Biochemist: The target is an ADP ribosyltransferase domain-containing protein from unclassified Rotaria.

Target sequence: MMEIDFIISIGFFIRDLHKHIVKSHKEQYVEQVHTKPFTVYRGQGMSKAAFDQMQKTQGELLPFNNFLSTSMHSQVSLNFARETMESSDLIGILFVMKIDPSISLTPFADTRNVSYFEGEEEILFAMHSIFRIGSMKQINGNNRLWQIDLILYQ

Starting minibinder: SLAEFERNLMDLFKKIKEGIDEVKKRGPVTLDDGLAIFVKVARADPKYKDVTTFLYEQFNPSEILKLAIYMNQ

The predicted pose of the binder on its target:
């Protein structure tokens, strides 16, 4: 059972992020000329069971139930996916995510100007972002390190 | 136990925040700096294995580091 202070703190963090993303998205993409489609990256781990399920559902929708930090630079995301594979029993995943601001209804924000980390080109997506699962392929022939192409749905 | 998991997670975040603060004394912190700190702290003690597996599965490095900072403000 989590401590009540921990749960409350996560709740405040999530709420503050949501408010910021919605406001920034409006300013960046709703009130300005459309930008071109772009690609962002996310590295993380996935259990073997969850990965196997995702393979069976290729072409279907994949929701992300948390706020979703992404980067416009692939190398740090790939490094994290590799570290995940090496330091755990998880499958290392590099998500390659294609974003079309002109047709998307999901709020997201470019946070480069307010990023805590120097040189981070972060795009932050609201909770409940939904993507369509595209191609899935091994990286360097490694069956525990995969690239998964995602297309922002809506 | 859940209490032990939470205690180890918060201890891990504290050590990550301390490492970030140390690097920040010498200049801006990059995401690569933060990842190196996370890996070093996570590997220092096997008691972190379950919490780091949870973090690897749920979050990317930017999110992990920001949580560590947020929880230790």
């Amino acid at each position: 059972m989590m401590e009540i202070d921990f749960i409350i703190s996560i709740g405040f963090f999530i709420r503050d992020l949501h408010k910021h993303i919605v406001k920034s998205h409006k300013e960046q993409y709703v009130e300005q000329v459309h930008t071109k489609p772009f690609t962002v990256y996310r590295g993380q781990g996935m259990s073997k069971a969850a990965f196997d399920q995702m393979q069976k559902t290729q072409g279907e929708l994949l929701p992300f139930n948390n706020f979703l930090s992404t980067s416009m630079h692939s190398q740090v995301s790939l490094n994290f996916a590799r570290e995940t594979m090496e330091s755990s029993d998880l499958i290392g995943i590099l998500f390659v995510m294609k974003i079309d601001p002109s047709i998307s209804l999901t709020p997201f924000a470019d946070t480069r100007n307010v990023s805590y980390f120097e040189g981070e080109e972060e795009i932050l997506f609201a909770m409940h972002s939904i993507f369509r699962i595209g191609s899935m392929k091994q990286i360097n022939g490694n069956n525990r390190l995969w690239q998964i192409d995602l297309i922002l749905y809506q | 136990s859940l209490a032990e998991f939470e205690r180890n997670l918060m201890d891990l975040f504290k050590k990550i925040k301390e490492g970030i603060d140390e690097v920040k004394k010498r200049g801006p912190v990059t995401l690569d700096d933060g990842l190196a700190i996370f890996v070093k702290v996570a590997r220092a003690d096997p008691k972190y294995k379950d919490v780091t597996t949870f973090l690897y599965e749920q979050f990317n490095p930017s999110e992990i580091l920001k949580l560590a900072i947020y929880m230790n403000q």

Structural biologist: All structures and binding changes here are computed predictions, not measurements.

Biochemist: How does the first candidate, p.Leu31Met/p.Glu63Ser in binder helices 2 and 4, fare?

Structural biologist: It comes out far behind in the prediction, so the start remains the working design. Leu31 originally rests against target Val76 and Phe117, while Glu63 forms a salt bridge with target Arg42 and a hydrogen bond to the target's Ser69 backbone. The candidate cannot be placed reliably, and either substitution could be responsible.

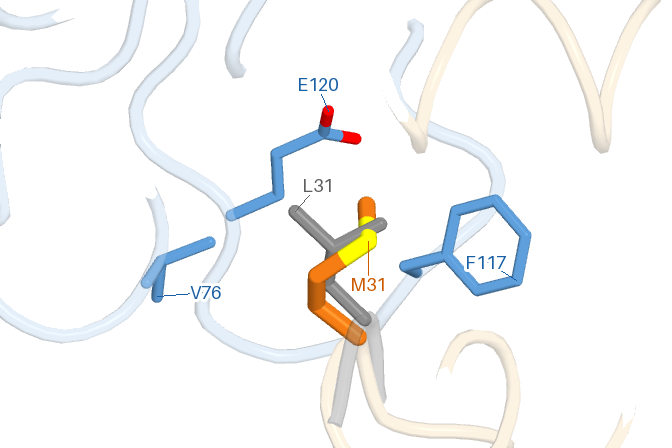
Binder p.Leu31Met near target Val76, Phe117 and Glu120, with the old side chain gray, the new one orange and target residues blue. Throughout, dashed lines are the polar contacts of just the one model drawn; the text follows the consensus of the predictions, so the two can differ.

Biochemist: What about p.Phe59Tyr, in the loop before helix 4?

Structural biologist: It is predicted to be beneficial and enters the working design. Both rings only graze target Arg42, Gly43, Gln44 and Phe80, and binder Leu67 loses contact with target Phe13. The contacts don't explain the added hydroxyl's advantage.

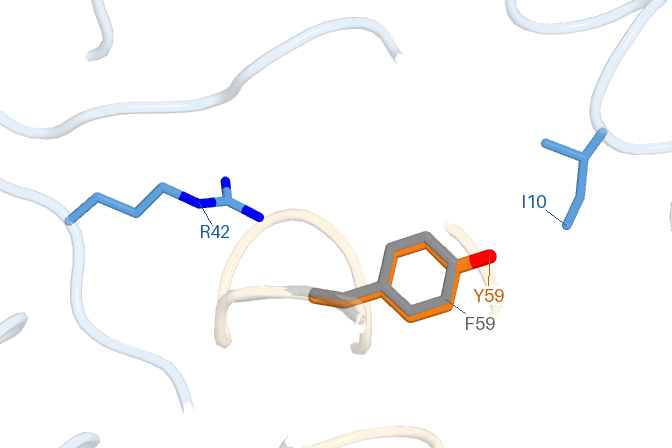
Binder p.Phe59Tyr with target Ile10 and Arg42.

Biochemist: And p.Glu63Ala on its own?

Structural biologist: That is predicted to destabilize the complex severely, leaving no dependable binding mode. Alanine has no carboxylate to offer target Arg42 or the target's Ser69 backbone, which suggests that these polar bonds anchor the binder.

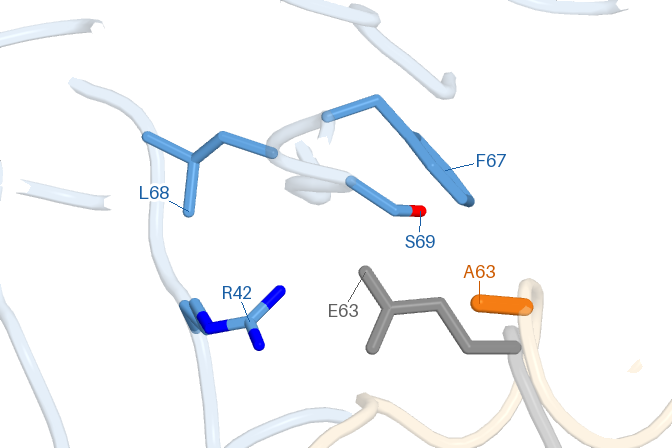
Binder p.Glu63Ala beside target Arg42, Phe67, Leu68 and Ser69.

Biochemist: What happens with p.Glu6Ile/p.Pro61Leu, in helices 1 and 4?

Structural biologist: The pair comes out ahead in the prediction, and both are kept. Glu6 hydrogen-bonds to the backbone of target Met1 and Met2, whereas Ile6 lies against target Glu3 and Phe6. Leu61 retains proline's contact with target Phe80, and binder Met10 and Leu67 pick up target Phe6 and Phe13, respectively. Better hydrophobic coverage may explain the gain, though neither substitution can be credited alone.

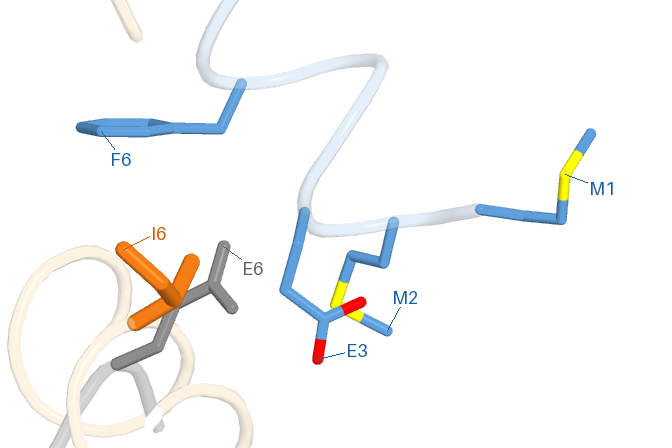
Binder p.Glu6Ile with target Met1, Met2, Glu3 and Phe6.

Biochemist: How about p.Phe38Ile/p.Leu67Tyr, in helices 2 and 4?

Structural biologist: It is computed to be highly unfavorable. In the working design, Phe38 meets target Phe80 and Leu67 meets target Phe13. Removing one ring and adding another may spoil the fit, but the candidate's placement is too uncertain to tell.

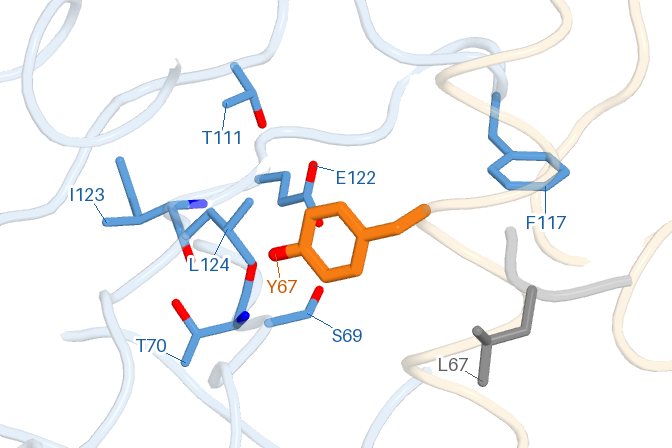
Binder p.Leu67Tyr overlaid on the earlier pose, near target Ser69, Phe117, Glu122 and Leu124.

Biochemist: What does p.Arg43His/p.Leu65Glu do in those same helices?

Structural biologist: It falls far behind in the prediction, with no trustworthy arrangement. Arg43 normally bonds with target Glu83 and Ser87, and Leu65 covers target Phe117. Histidine is shorter and mostly uncharged, while glutamate would put a charge against an aromatic ring, so either could hurt.

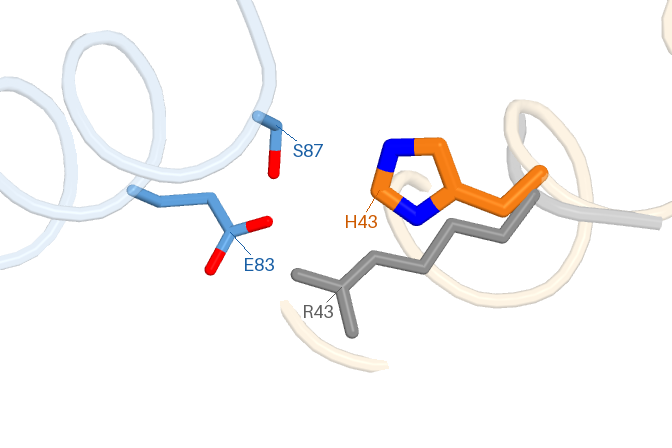
Binder p.Arg43His with target Glu83 and Ser87.

Biochemist: And p.Leu61Arg/p.Met71Val, both in helix 4?

Structural biologist: Together they are predicted to be strongly deleterious. Leu61 sits against target Phe80, and Met71 reaches target Phe6 and Ser9. Arginine's charge or valine's shorter reach might disrupt that packing, although the new contacts cannot be assigned.

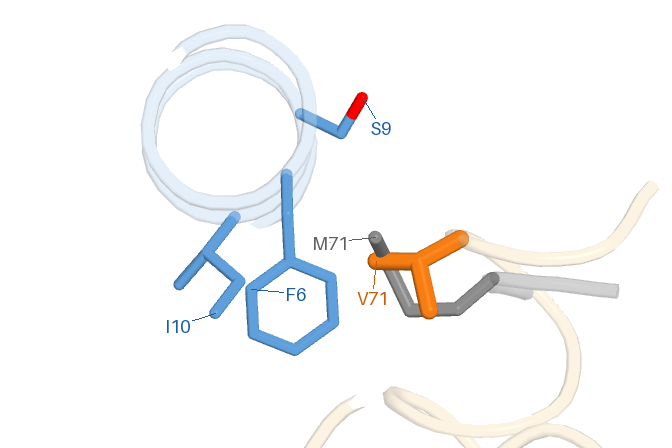
Binder p.Met71Val near target Phe6, Ser9 and Ile10.

Biochemist: Suppose helices 3 and 4 gain rings, through p.Thr53Phe/p.Ile64Tyr?

Structural biologist: That is predicted to destabilize the complex greatly, and no clear docking emerges. Thr53 already touches target Leu90, and Ile64 touches target Phe80, so there may be too little room for a ring at one or both sites.

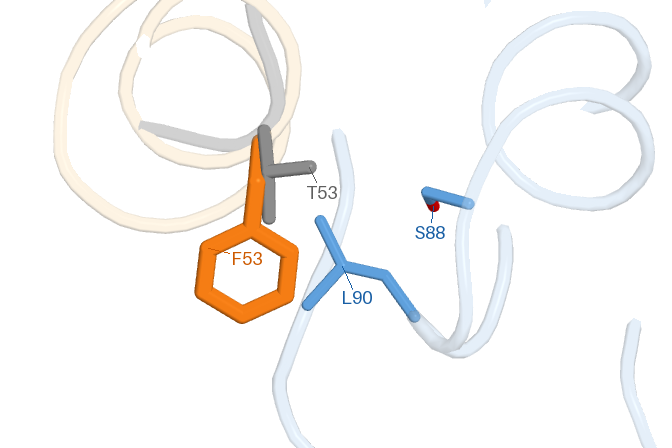
Binder p.Thr53Phe superimposed on the earlier pose, with target Ser88 and Leu90.

Biochemist: What of the loop pair p.Tyr59Phe/p.Asn60Asp?

Structural biologist: It is computed to be very unfavorable, with the binder's position unresolved. It undoes the earlier tyrosine gain and alters Asn60, which leans on target Arg42 and hydrogen-bonds to the target's Ser69 backbone. Aspartate lacks asparagine's side-chain hydrogen-bond donor, which may add to the cost.

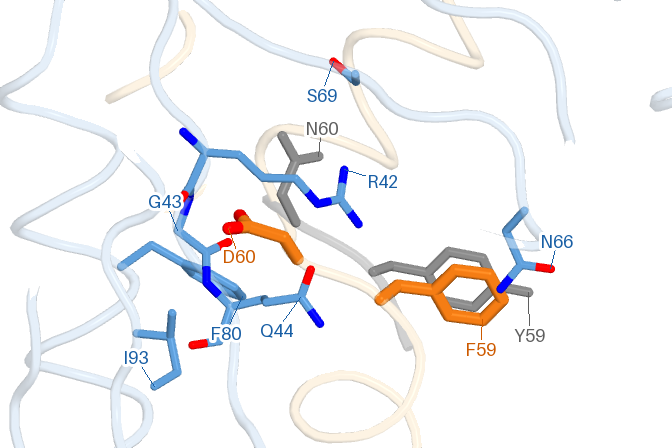
Binder p.Tyr59Phe/p.Asn60Asp overlaid on the earlier pose, near target Arg42, Gln44, Ser69 and Phe80.

Biochemist: How does p.Glu57Leu/p.Tyr70Ser, in helices 3 and 4, compare?

Structural biologist: It comes out far behind in the prediction and has no reliable geometry. Glu57 contacts target Leu90 and bonds through its backbone to target Gln44. Tyr70 packs against target Phe13 and bonds to its backbone. Serine could hardly replace that ring, but its share of the loss is unknown.

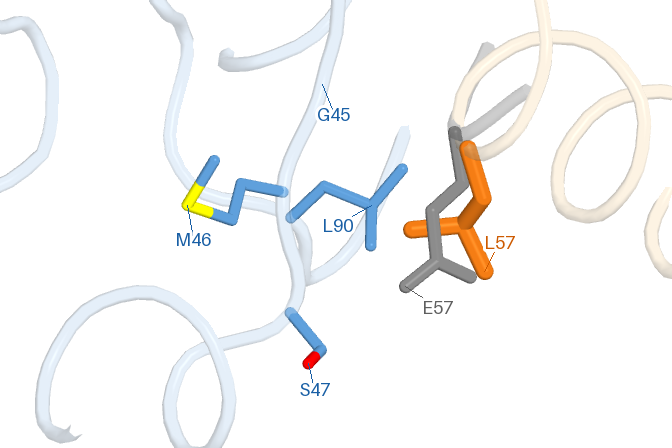
Binder p.Glu57Leu placed on the earlier pose, with target Gly45, Met46, Ser47 and Leu90.

Biochemist: And p.Tyr56Ile/p.Leu61Ala, also in helices 3 and 4?

Structural biologist: The predicted effect is strongly deleterious. Tyr56 spans target Phe80, Glu83, Thr84 and Ser87. Isoleucine keeps the backbone bond to target Gly45 and gains target Leu90, but gives up Glu83 and Ser87. Ala61 still touches target Phe80. Both smaller side chains probably bury less of this surface.

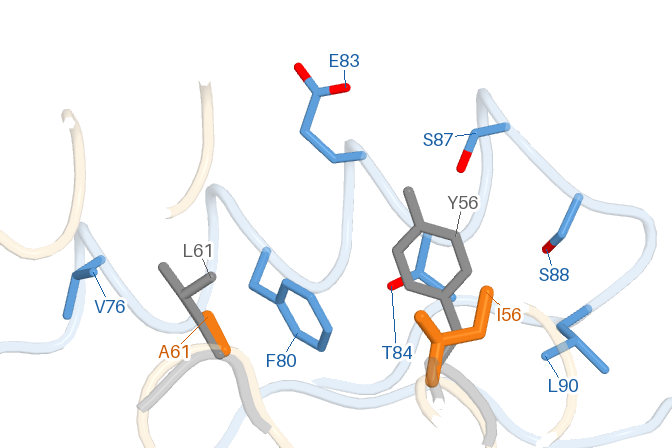
Binder p.Tyr56Ile/p.Leu61Ala with target Phe80, Glu83, Thr84, Ser87 and Leu90.

Biochemist: What does p.Leu31Asn/p.Tyr70Phe give?

Structural biologist: It is computed to be unfavorable. Asn31 keeps target Val76 but loses target Phe117 and Glu120. Phe70 stays on target Phe13 and adds target Ser9, without tyrosine's hydrogen bond. Either the lost packing or the missing hydroxyl could matter.

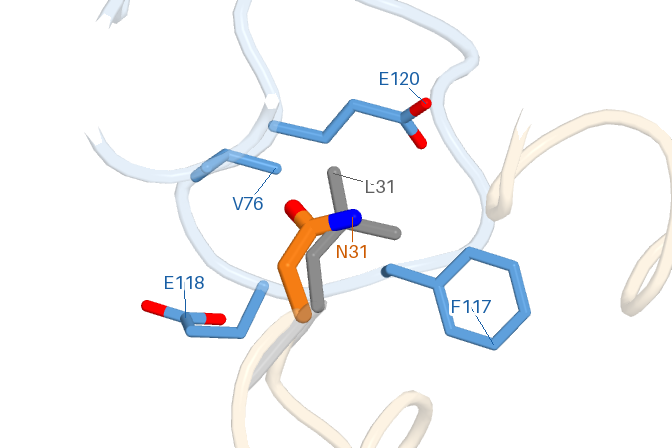
Binder p.Leu31Asn near target Val76, Phe117, Glu118 and Glu120.

Biochemist: How about p.Glu63Phe?

Structural biologist: It is predicted to destabilize the complex substantially. The ring lies against target Phe13, Leu17 and Ser69, but the bonds to target Arg42 and the Ser69 backbone disappear. Taken with alanine, this implies that the site needs glutamate's polar bonds and that bulk cannot compensate.

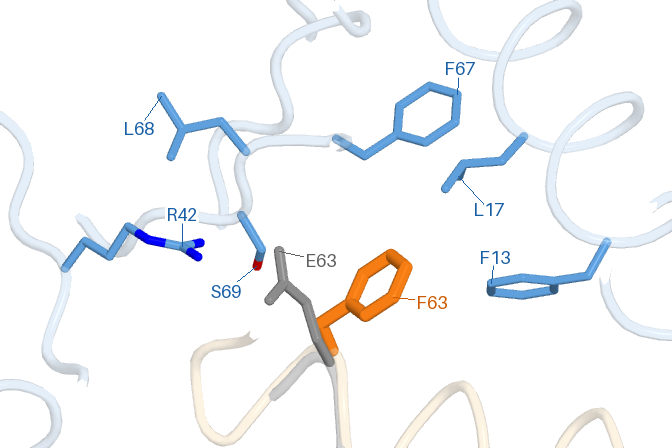
Binder p.Glu63Phe among target Phe13, Leu17, Arg42 and Ser69.

Biochemist: And p.Arg43Asn/p.Leu65Val?

Structural biologist: This candidate lands far behind in the prediction. Asn43 only brushes target Glu83 and Ser87, losing arginine's salt bridge and hydrogen bond. Val65 still meets target Phe117, but binder Lys66 loses its bridge to target Glu120. Reduced charge pairing is a plausible cause.

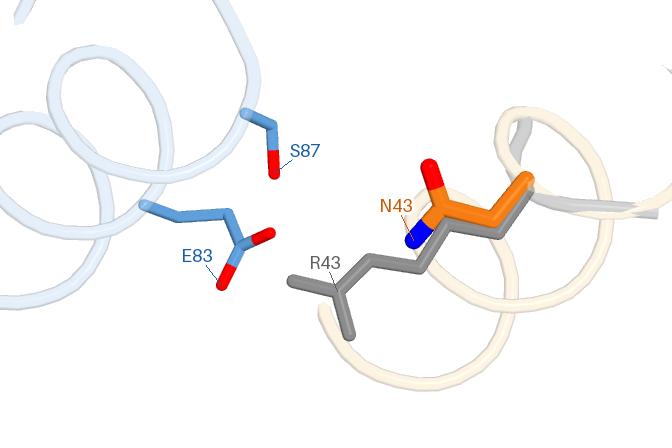
Binder p.Arg43Asn beside target Glu83 and Ser87.

Biochemist: What about p.Ala3Lys, early in helix 1?

Structural biologist: It is predicted to be neutral and is not kept. Lysine makes fuller contact with target Glu3 than alanine does, yet forms no salt bridge. Nearby opposite charges don't guarantee a gain.

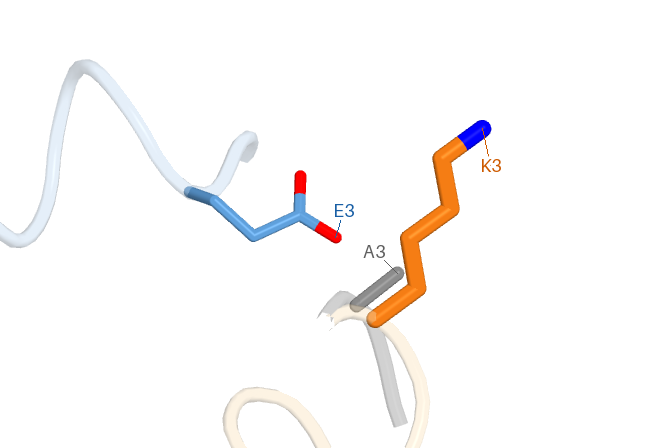
Binder p.Ala3Lys with target Glu3.

Biochemist: How does p.Glu57Lys/p.Lys66Phe, in helices 3 and 4, fare?

Structural biologist: It is predicted to be deleterious. Lys57 preserves the contacts with target Gln44 and Leu90. Phe66 touches target Phe13, abandoning target Phe117 and the salt bridges to target Glu120 and Glu122. That makes position 66 the likelier cause, though it isn't changed alone.

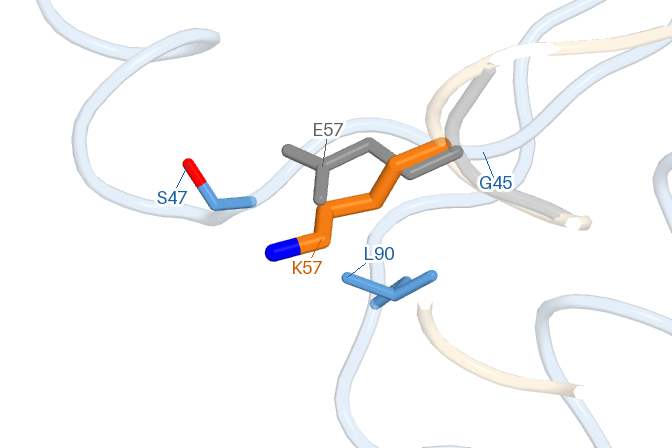
Binder p.Glu57Lys near target Gly45, Ser47 and Leu90.

Biochemist: And p.Asp32Glu/p.Gln58Asn, in helices 2 and 3?

Structural biologist: The pair is computed to be favorable, and both join the working design. Asp32 skims target Val76 and Asn79, and Glu32 only Val76. Gln58 skims target Arg42 and Asn66, and Asn58 only Arg42. Some contacts elsewhere vanish, so the interface offers no clear explanation.

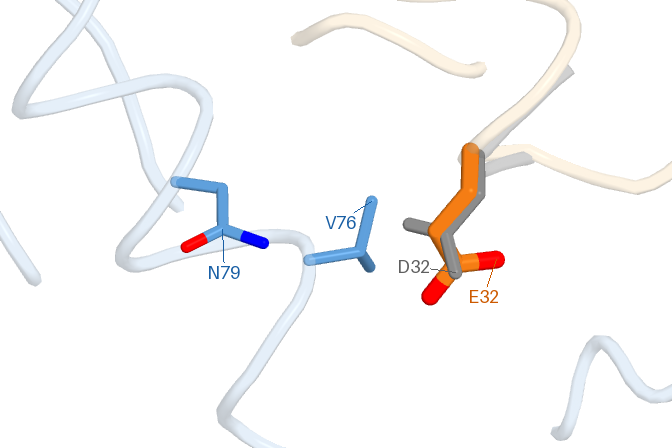
Binder p.Asp32Glu with target Val76 and Asn79.

Biochemist: What does p.Met71Ile do?

Structural biologist: It comes out level in the prediction, so methionine stays. Both side chains rest on target Phe6, apparently supplying comparable hydrophobic surface.

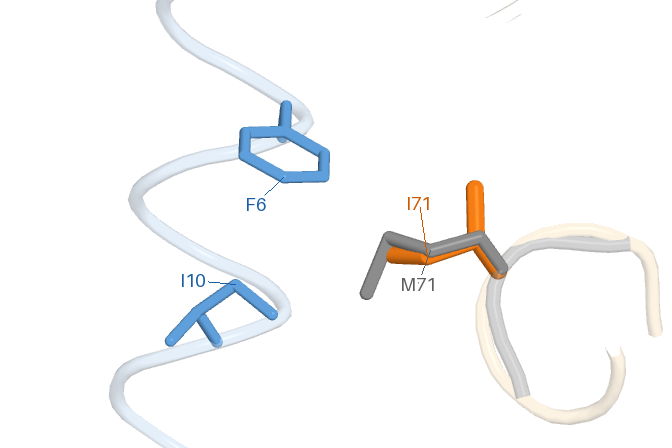
Binder p.Met71Ile beside target Phe6 and Ile10.

Biochemist: How about p.Arg43Gln/p.Ser62Asn, in helices 2 and 4?

Structural biologist: It is predicted to destabilize the complex. Asn62 retains serine's hydrogen bond to target Glu120, whereas Gln43 scarcely reaches target Glu83 and Ser87. Losing arginine's bonds is the more evident explanation, though the pair doesn't isolate it.

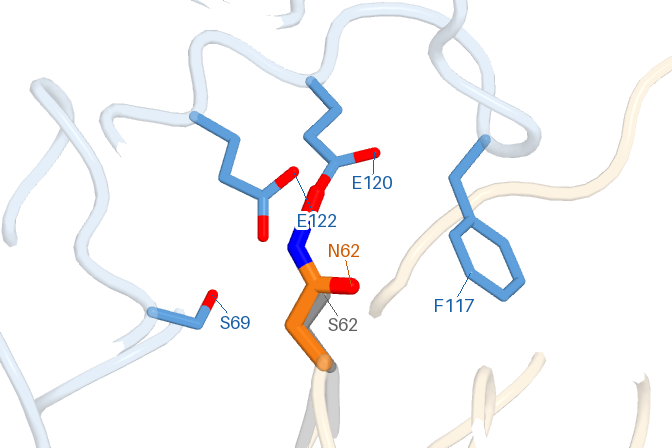
Binder p.Ser62Asn with target Ser69, Phe117, Glu120 and Glu122.

Biochemist: Which design is best overall?

Structural biologist: The one carrying p.Glu6Ile/p.Asp32Glu/p.Gln58Asn/p.Phe59Tyr/p.Pro61Leu, which comes out far ahead of the start in the prediction and has a confidently modelled interface.

Final sequence: SLAEFIRNLMDLFKKIKEGIDEVKKRGPVTLEDGLAIFVKVARADPKYKDVTTFLYENYNLSEILKLAIYMNQ

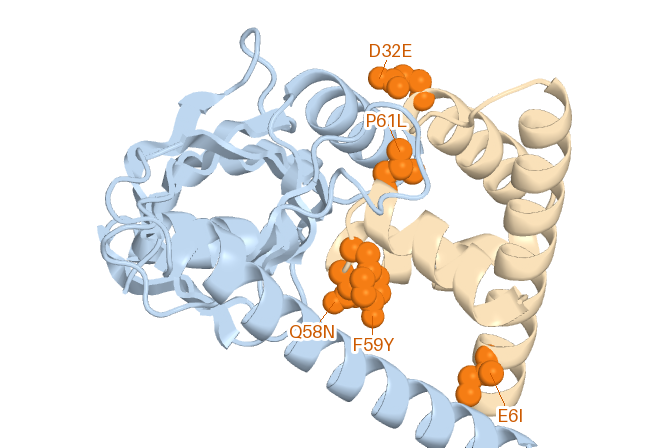
The final complex, with the target pale blue, the binder pale orange and side chains that differ from the start as orange spheres.

Biochemist: So what does this target want from a binder?

Structural biologist: The predictions favor hydrophobic cover for its aromatic residues. Binder Phe38, Tyr56, Leu61 and Ile64 gather around target Phe80, while binder Val29, Leu31 and Leu65 cover target Phe117. Binder Tyr70 meets target Phe13, and methionine or isoleucine at binder position 71 suits target Phe6. Tyrosine is preferred to phenylalanine at binder position 59, while Ile6 with Leu61, and Glu32 with Asn58, are supported only as pairs.

They also favor matched polar partners. The clearest is binder Glu63, bonded to target Arg42 and the Ser69 backbone, where neither alanine nor phenylalanine serves. Paired substitutions suggest, less firmly, keeping binder Arg43 for target Glu83, binder Lys66 for target Glu120 and Glu122, and binder Asn60 for target Ser69. They likewise argue against putting charges on the aromatic patches, or shrinking or crowding the side chains around target Phe80.